# Substitutions in a minibinder against an Aha1-like domain

The target is an Activator of Hsp90 ATPase homologue 1/2-like C-terminal domain-containing protein from Actinomycetes.

Target sequence: MDTLDITRTIDINAPIQRVWDALTKAELIAQWFGDEAELEAIPGGTGFFGWNAHGKFRVVVESADAPHTLVYRWAHREADADPTPENSTVVRFELTEIEGGTRLDLCEKGFENLADPQTAQAENTGGWAAELDDLVAYLQVSM

Starting minibinder: DLELDYRLWKEGREYKFEGYYIEGGRRVLMARMSAPDTVPLKAAARLFFKIARRAAREYLAAQ

All structures and binding outcomes here are computed predictions, not measurements.

1. The first design makes the binder substitutions Ser34→Trp, Val39→Ser, Pro40→Asn and Arg46→Asn. On the target, Ser34 hydrogen-bonds backbone to backbone with Ser142, Val39 rests against Ala137 and Gln140, Pro40 grazes Asp133, and Arg46 forms a salt bridge with Asp134. Predicted affinity falls sharply, and no reliable pose emerges. Losing both a charge pair and a nonpolar contact may be responsible.

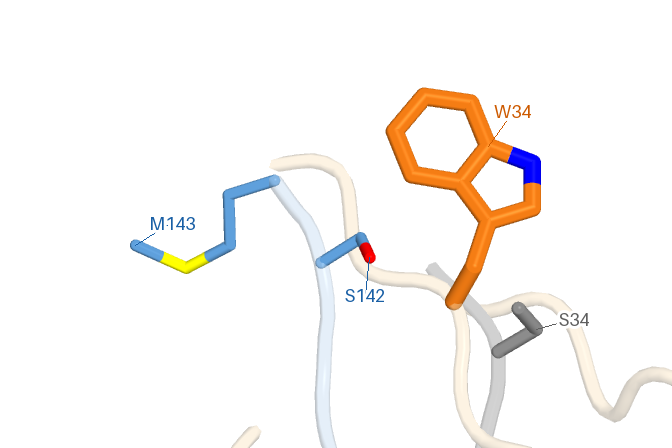
Ser34→Trp near target Ser142 and Met143, with the old side chain gray, the new one orange and target residues blue. Each close-up shows one of several predicted models, with close polar atoms joined by dashes; the discussion ignores those that don't recur across predictions.

2. Ala35→Ile, Pro36→Asp, Pro40→Arg and Ala43→Ile alter residues around a binder loop. Ala35 brushes the target's Gln140 and Val141, Pro36 meets Gln140, and Pro40 and Ala43 lie by Asp133. Computed binding goes down steeply, leaving the placement uncertain. Removing two prolines may loosen the loop.

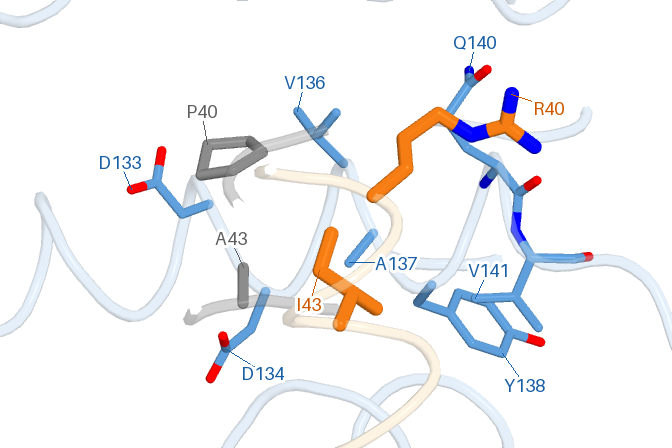
Ala43→Ile and Pro40→Arg, overlaid on the earlier pose near target Asp133, Asp134 and Ala137.

3. Ala44→Lys, Arg46→Glu, Leu47→Met and Arg54→Pro all lie in the binder's helix. Ala44 skims the target's Ala137, Arg46 pairs with Asp134, Leu47 nestles against Ala137, Tyr138 and Val141, and Arg54 hydrogen-bonds to Gln31. The set is predicted to be strongly deleterious, with no dependable pose. Glutamate would repel the aspartate, and proline could break the helix.

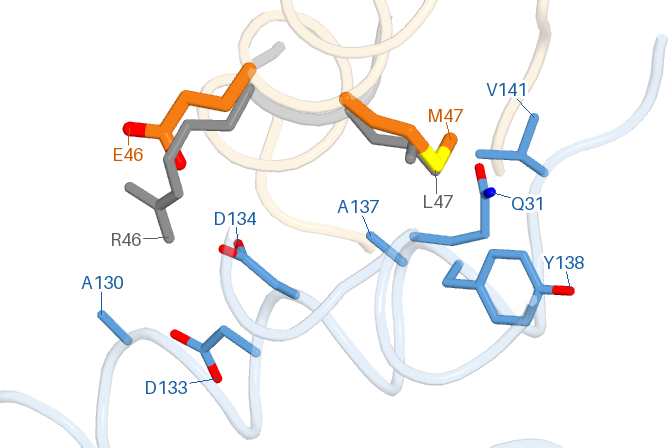
Leu47→Met and Arg46→Glu, overlaid on the earlier pose near target Asp134, Ala137 and Tyr138.

4. Val39→Met and Arg46→His change the residues facing the target's Ala137 and Gln140, and its Asp134, respectively. Predicted affinity falls a long way, and the binder finds no clear position. Histidine, shorter than arginine and mostly uncharged, probably cannot sustain the salt bridge.

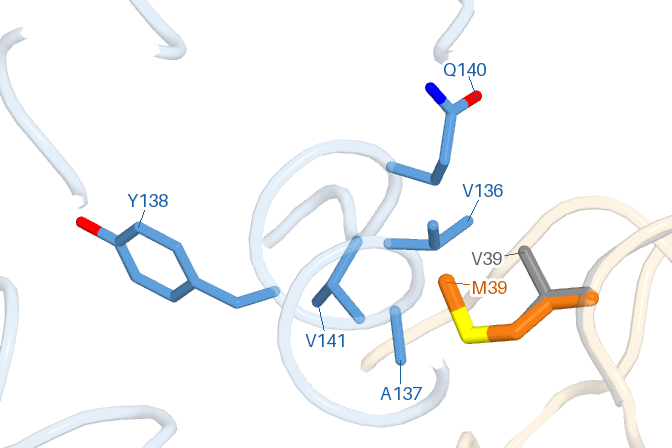
Val39→Met, overlaid on the earlier pose near target Ala137 and Gln140.

5. Ser34→Gly replaces the strand residue bonded to target Ser142, and Phe48→Pro removes a ring touching target Val141. Computed binding drops heavily, without a trustworthy pose. The cause may be structural, since glycine makes strands flexible and proline disrupts helices.

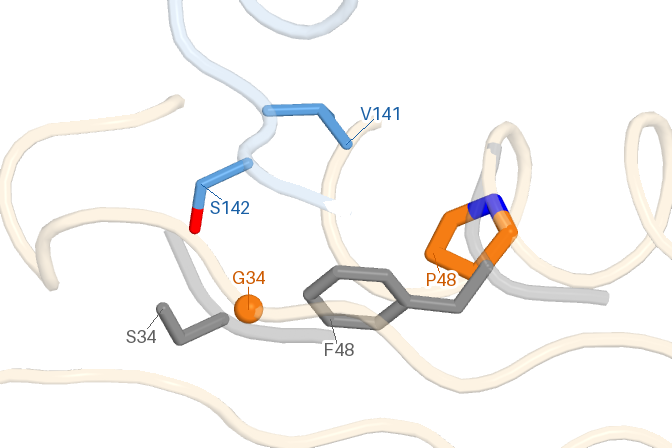
Ser34→Gly and Phe48→Pro beside target Val141 and Ser142.

6. This design combines Arg32→His, Ser34→Glu, Pro36→Trp and Leu47→Lys. Arg32 lightly contacts the target's Ser142 and Met143, Ser34 bonds to Ser142, Pro36 meets Gln140, and Leu47 covers Ala137, Tyr138 and Val141. The prediction is strongly deleterious, and the docking is unresolved. Burying lysine's charge against that largely nonpolar patch is one likely cost.

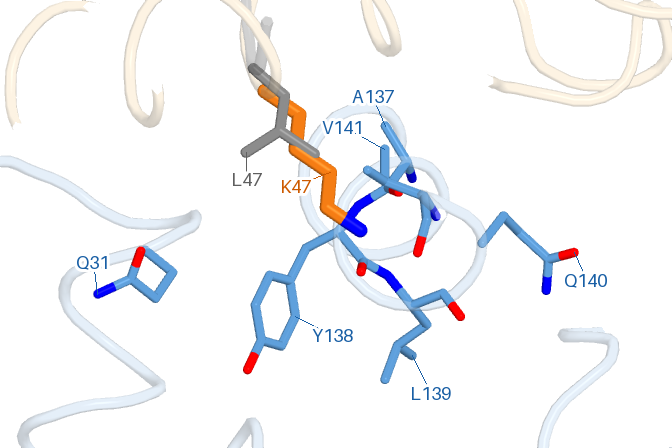
Leu47→Lys, overlaid on the earlier pose near target Ala137, Tyr138 and Val141.

7. Next come Arg32→Ile, Ala43→Leu, Arg46→His and Lys50→Phe. The first three sites adjoin the target's Ser142 and Met143, Asp133, and Asp134, respectively, while Lys50 hydrogen-bonds to its backbone at Ala30, Gln31 and Gly34. Predicted affinity falls steeply, with no settled pose. Phenylalanine cannot donate those bonds, and the salt bridge is probably lost too.

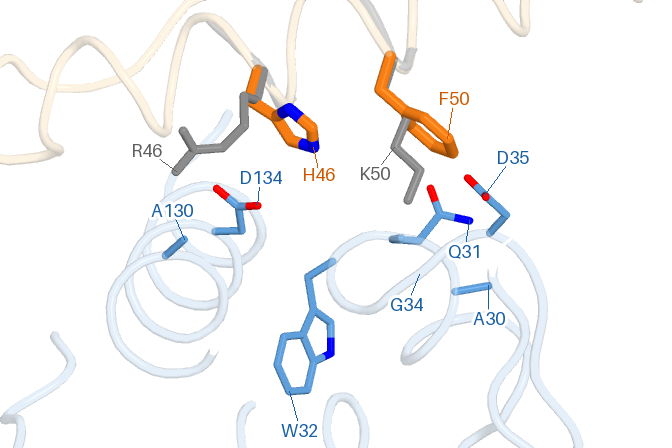
Lys50→Phe and Arg46→His, overlaid on the earlier pose near target Gln31, Gly34 and Asp134.

8. Ser34→Ala, Val39→Ala, Pro40→Asn and Arg54→Tyr affect contacts with the target's Ser142, Ala137 and Gln140, Asp133, and Gln31, respectively. Computed binding goes far down, and no convincing complex forms. Alanine can still make backbone bonds at position 34, so reduced packing at 39 may matter more.

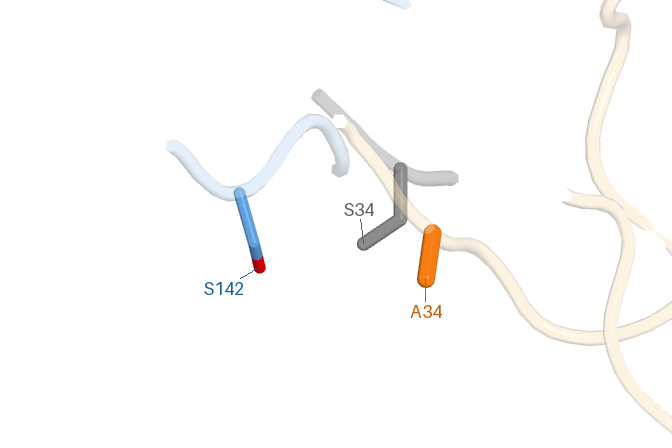
Ser34→Ala, overlaid on the earlier pose beside target Ser142.

9. Ser34→Asp and Ala35→Asn edit the strand alongside target residues 140 to 142, while Val39→Arg and Leu47→Arg replace two residues resting on target Ala137. Together they are predicted to be highly deleterious, leaving the pose in doubt. Two long, charged side chains probably suit this nonpolar spot poorly.

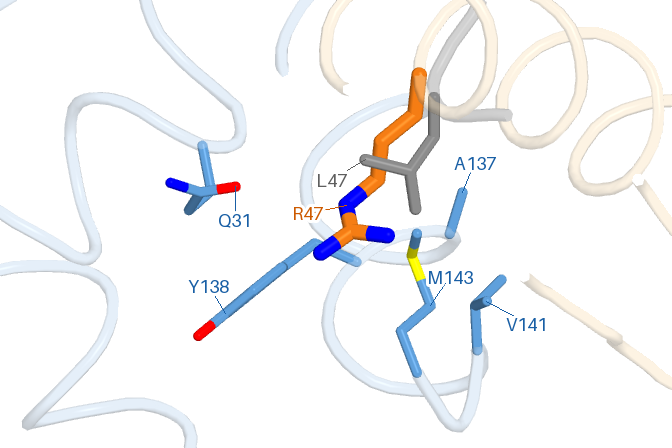
Leu47→Arg near target Ala137, Tyr138 and Val141.

10. Pro36→Asn and Ala43→Arg replace compact residues touching the target's Gln140 and Asp133, respectively. Predicted affinity falls sharply, with no credible placement. Arginine could in principle pair with the aspartate, but it may be too bulky here, or the proline may be needed.

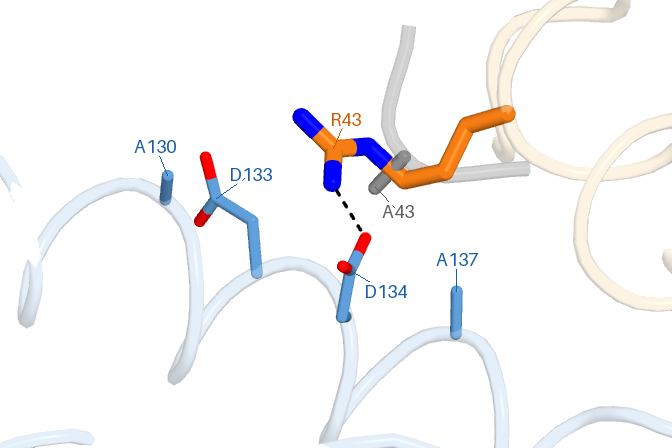
Ala43→Arg near target Asp133, Asp134 and Ala137.

11. Arg32→Tyr changes a glancing contact with the target's Ser142 and Met143, and Leu47→Glu changes the packing against its Ala137, Tyr138 and Val141. Computed binding plunges, and the pose is uncertain. Glutamate is the likelier culprit, as it brings negative charge to a nonpolar patch near target Asp134.

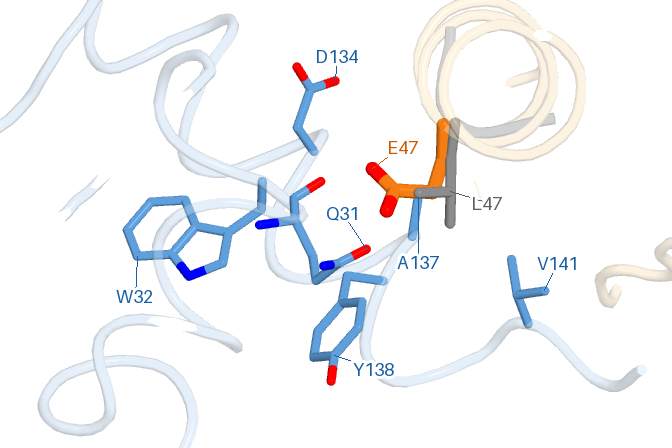
Leu47→Glu, overlaid on the earlier pose near target Asp134, Ala137 and Tyr138.

12. Val39→Asp and Ile51→Thr replace side chains lying against the target's Ala137 and Gln140, and its Met143, respectively. The pair is predicted to be severely deleterious and yields no reliable complex. Aspartate would have to shed water to occupy valine's place, which may explain the loss.

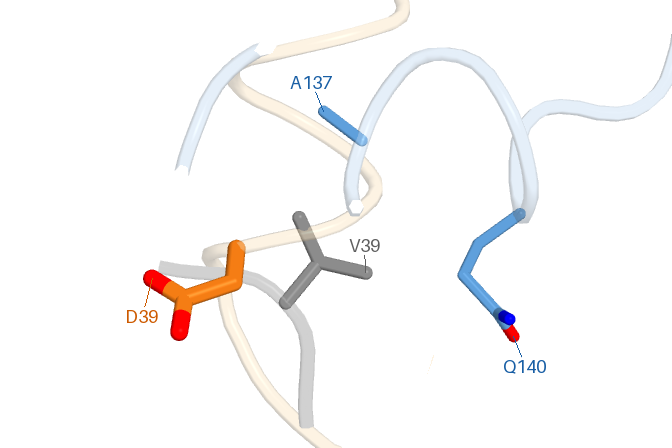
Val39→Asp, overlaid on the earlier pose near target Ala137 and Gln140.

13. This design carries Ser34→Asn, Ala43→Arg, Lys50→Trp and Arg54→Thr. Ser34 and Ala43 contact the target's Ser142 and Asp133, while Lys50 and Arg54 both hydrogen-bond to its Gln31. Predicted affinity falls greatly, with no clear docking. Tryptophan is unlikely to reproduce lysine's several bonds to the target backbone.

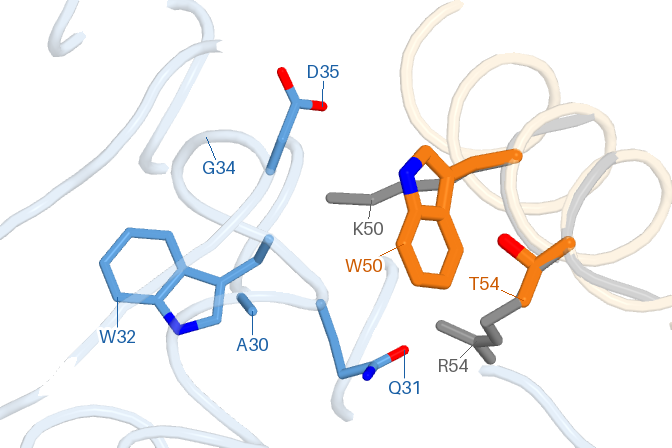
Lys50→Trp and Arg54→Thr, overlaid on the earlier pose near target Ala30, Gln31 and Gly34.

14. Ser34→Thr and Ile51→Asn change the residues contacting the target's Ser142 and Met143, respectively. Computed binding goes up, and this replaces the starting sequence as the working design. Both contacts persist, and binder Leu47 now reaches target Met143, although binder Pro36 and Phe48 lose their packing. Threonine favors strands and may steady the backbone pairing, but neither substitution is tested alone.

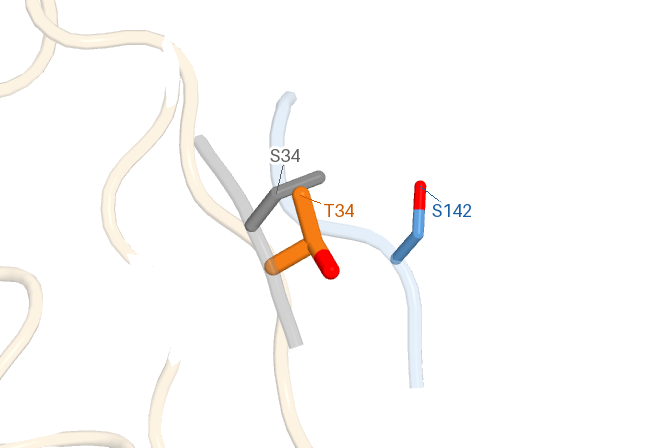
Ser34→Thr beside target Ser142.

15. The new working design receives Arg32→Trp, Ala35→Gly, Lys50→Glu and Asn51→Trp. Arg32 and Ala35 skim target residues 141 to 143, Lys50 bonds to the target backbone around Gln31, and Asn51 touches target Met143. Predicted affinity falls steeply, and no dependable pose remains. Glutamate would probably repel the backbone oxygens that lysine engages.

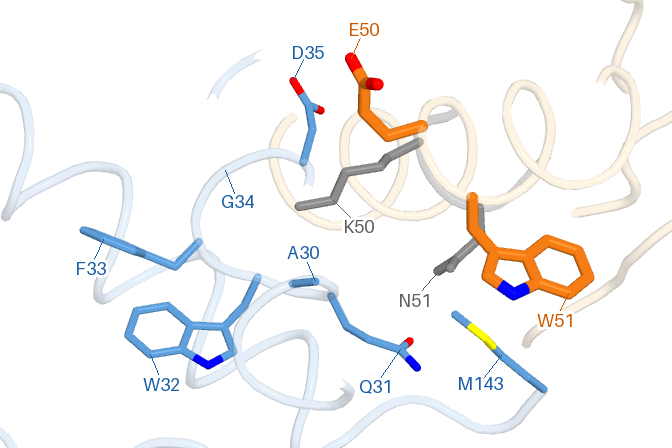
Lys50→Glu and Asn51→Trp, overlaid on the earlier pose near target Gln31, Gly34 and Met143.

16. Met33→Gln alters a residue lying against the target's Val141 and Met143, and Arg46→Ile replaces the partner of its Asp134. Computed binding goes down heavily, with the placement unresolved. Each seems mismatched, putting a polar group on a greasy surface and a greasy group beside a charge.

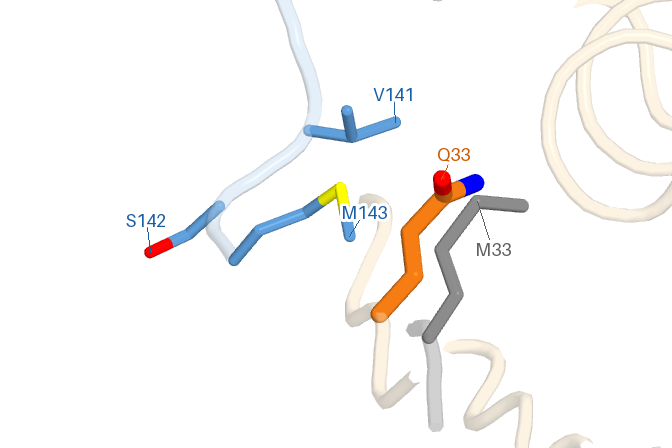
Met33→Gln near target Val141, Ser142 and Met143.

17. Arg46→Leu and Arg54→Asn replace the arginine paired with target Asp134 and another that now only brushes target Ala30, Gln31 and Asp35. The effect is predicted to be strongly deleterious. Neither new residue keeps a stable target contact, though binder Pro40 settles against target Asp133. Since Arg54 was making little contact, the lost salt bridge is the likelier cause.

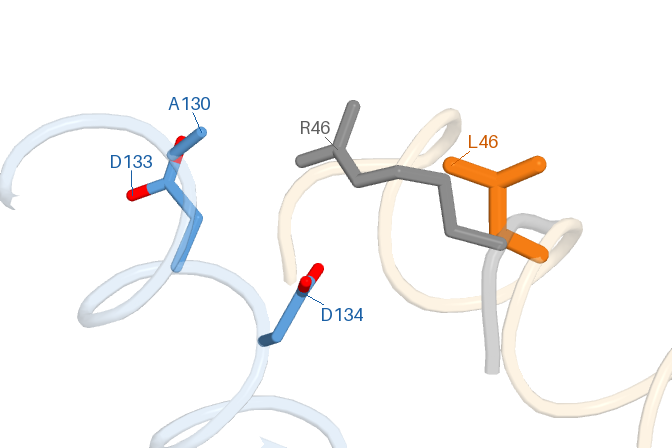
Arg46→Leu near target Ala130, Asp133 and Asp134.

18. Trp9→Tyr changes a residue with no lasting target contact, and Ala43→Val enlarges one resting on target Asp133. The pair is predicted to be roughly neutral and is not kept. Val43 only grazes the target's Asp133, Asp134 and Ala137. Binder Pro36, Asn51 and Arg54 gain contacts with target Gln140, Gln31 and Ala30, respectively, without evident benefit.

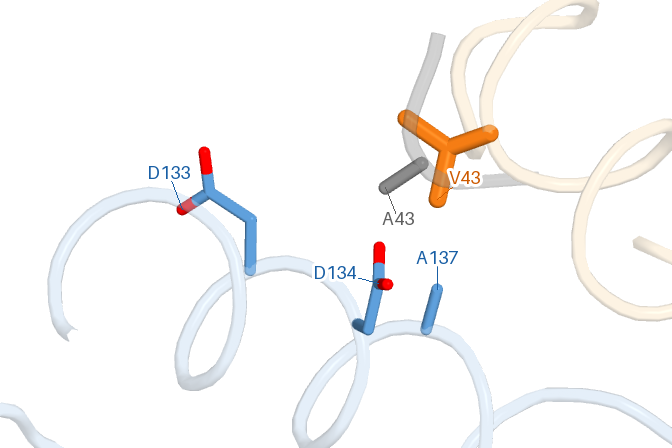
Ala43→Val near target Asp133, Asp134 and Ala137.

19. Trp9→Tyr and Ala43→Val return, joined by Ile22→Pro and Ala31→Met. Of the old residues, only Ala43 steadily touches the target, at Asp133. Predicted affinity rises greatly, and all four are kept. Met31 packs against target Met143, while binder Leu47 leaves that residue and joins Lys50 against target Trp32. Binder Asn51 hydrogen-bonds to the backbone of target Gln31. Comparison with design 18 points to Met31, Pro22 or both. Methionine's longer nonpolar reach is a plausible reason, while contacts cannot explain any effect of Pro22, which makes no steady ones.

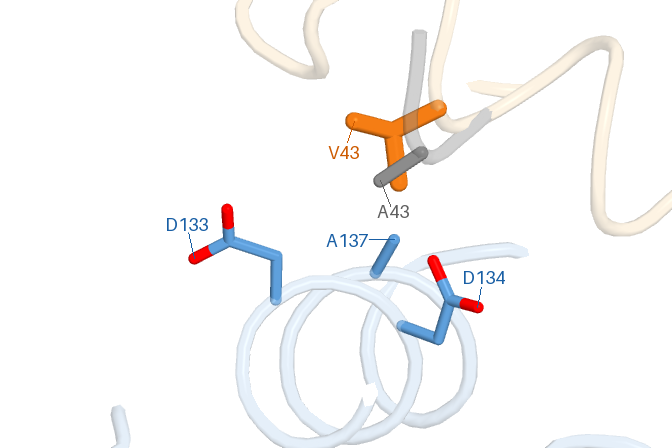
Ala43→Val in this design, with target Asp133, Asp134 and Ala137.

Design 19 is the best overall, with a confidently modelled interface and predicted binding far above the start. It carries Trp9→Tyr, Ile22→Pro, Ala31→Met, Ser34→Thr, Ala43→Val and Ile51→Asn.

Final sequence: DLELDYRLYKEGREYKFEGYYPEGGRRVLMMRMTAPDTVPLKVAARLFFKNARRAAREYLAAQ

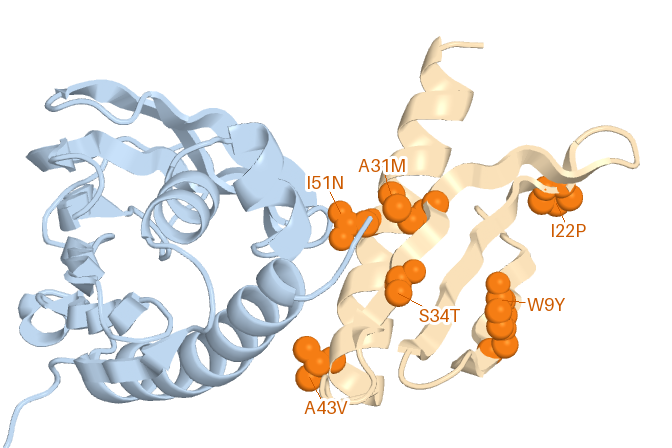
The final complex, with the target pale blue, the binder pale orange and side chains differing from the start as orange spheres.

## What the target wants

Every design changes several residues, so preferences at single positions are inferences. Along the binder's strand, the predictions favor methionines at 31 and 33 against target Met143, with Met33 also covering target Val141. Threonine suits position 34, whose backbone pairs with target Ser142. Nonpolar Val39 and Leu47 flank target Ala137, and the leucine also meets target Trp32 and Tyr138.

The helix supplies the charged and polar anchors. Arg46 pairs with target Asp134, and Lys50 hydrogen-bonds to the target backbone at Gln31, Trp32 and Gly34. Asn51 and Arg54 add bonds to the backbone of target Gln31 and Ala30, respectively.

The predictions argue against replacing Arg46 or Lys50, putting charges at 39 or 47, introducing proline into the helix, or going larger than valine at 43.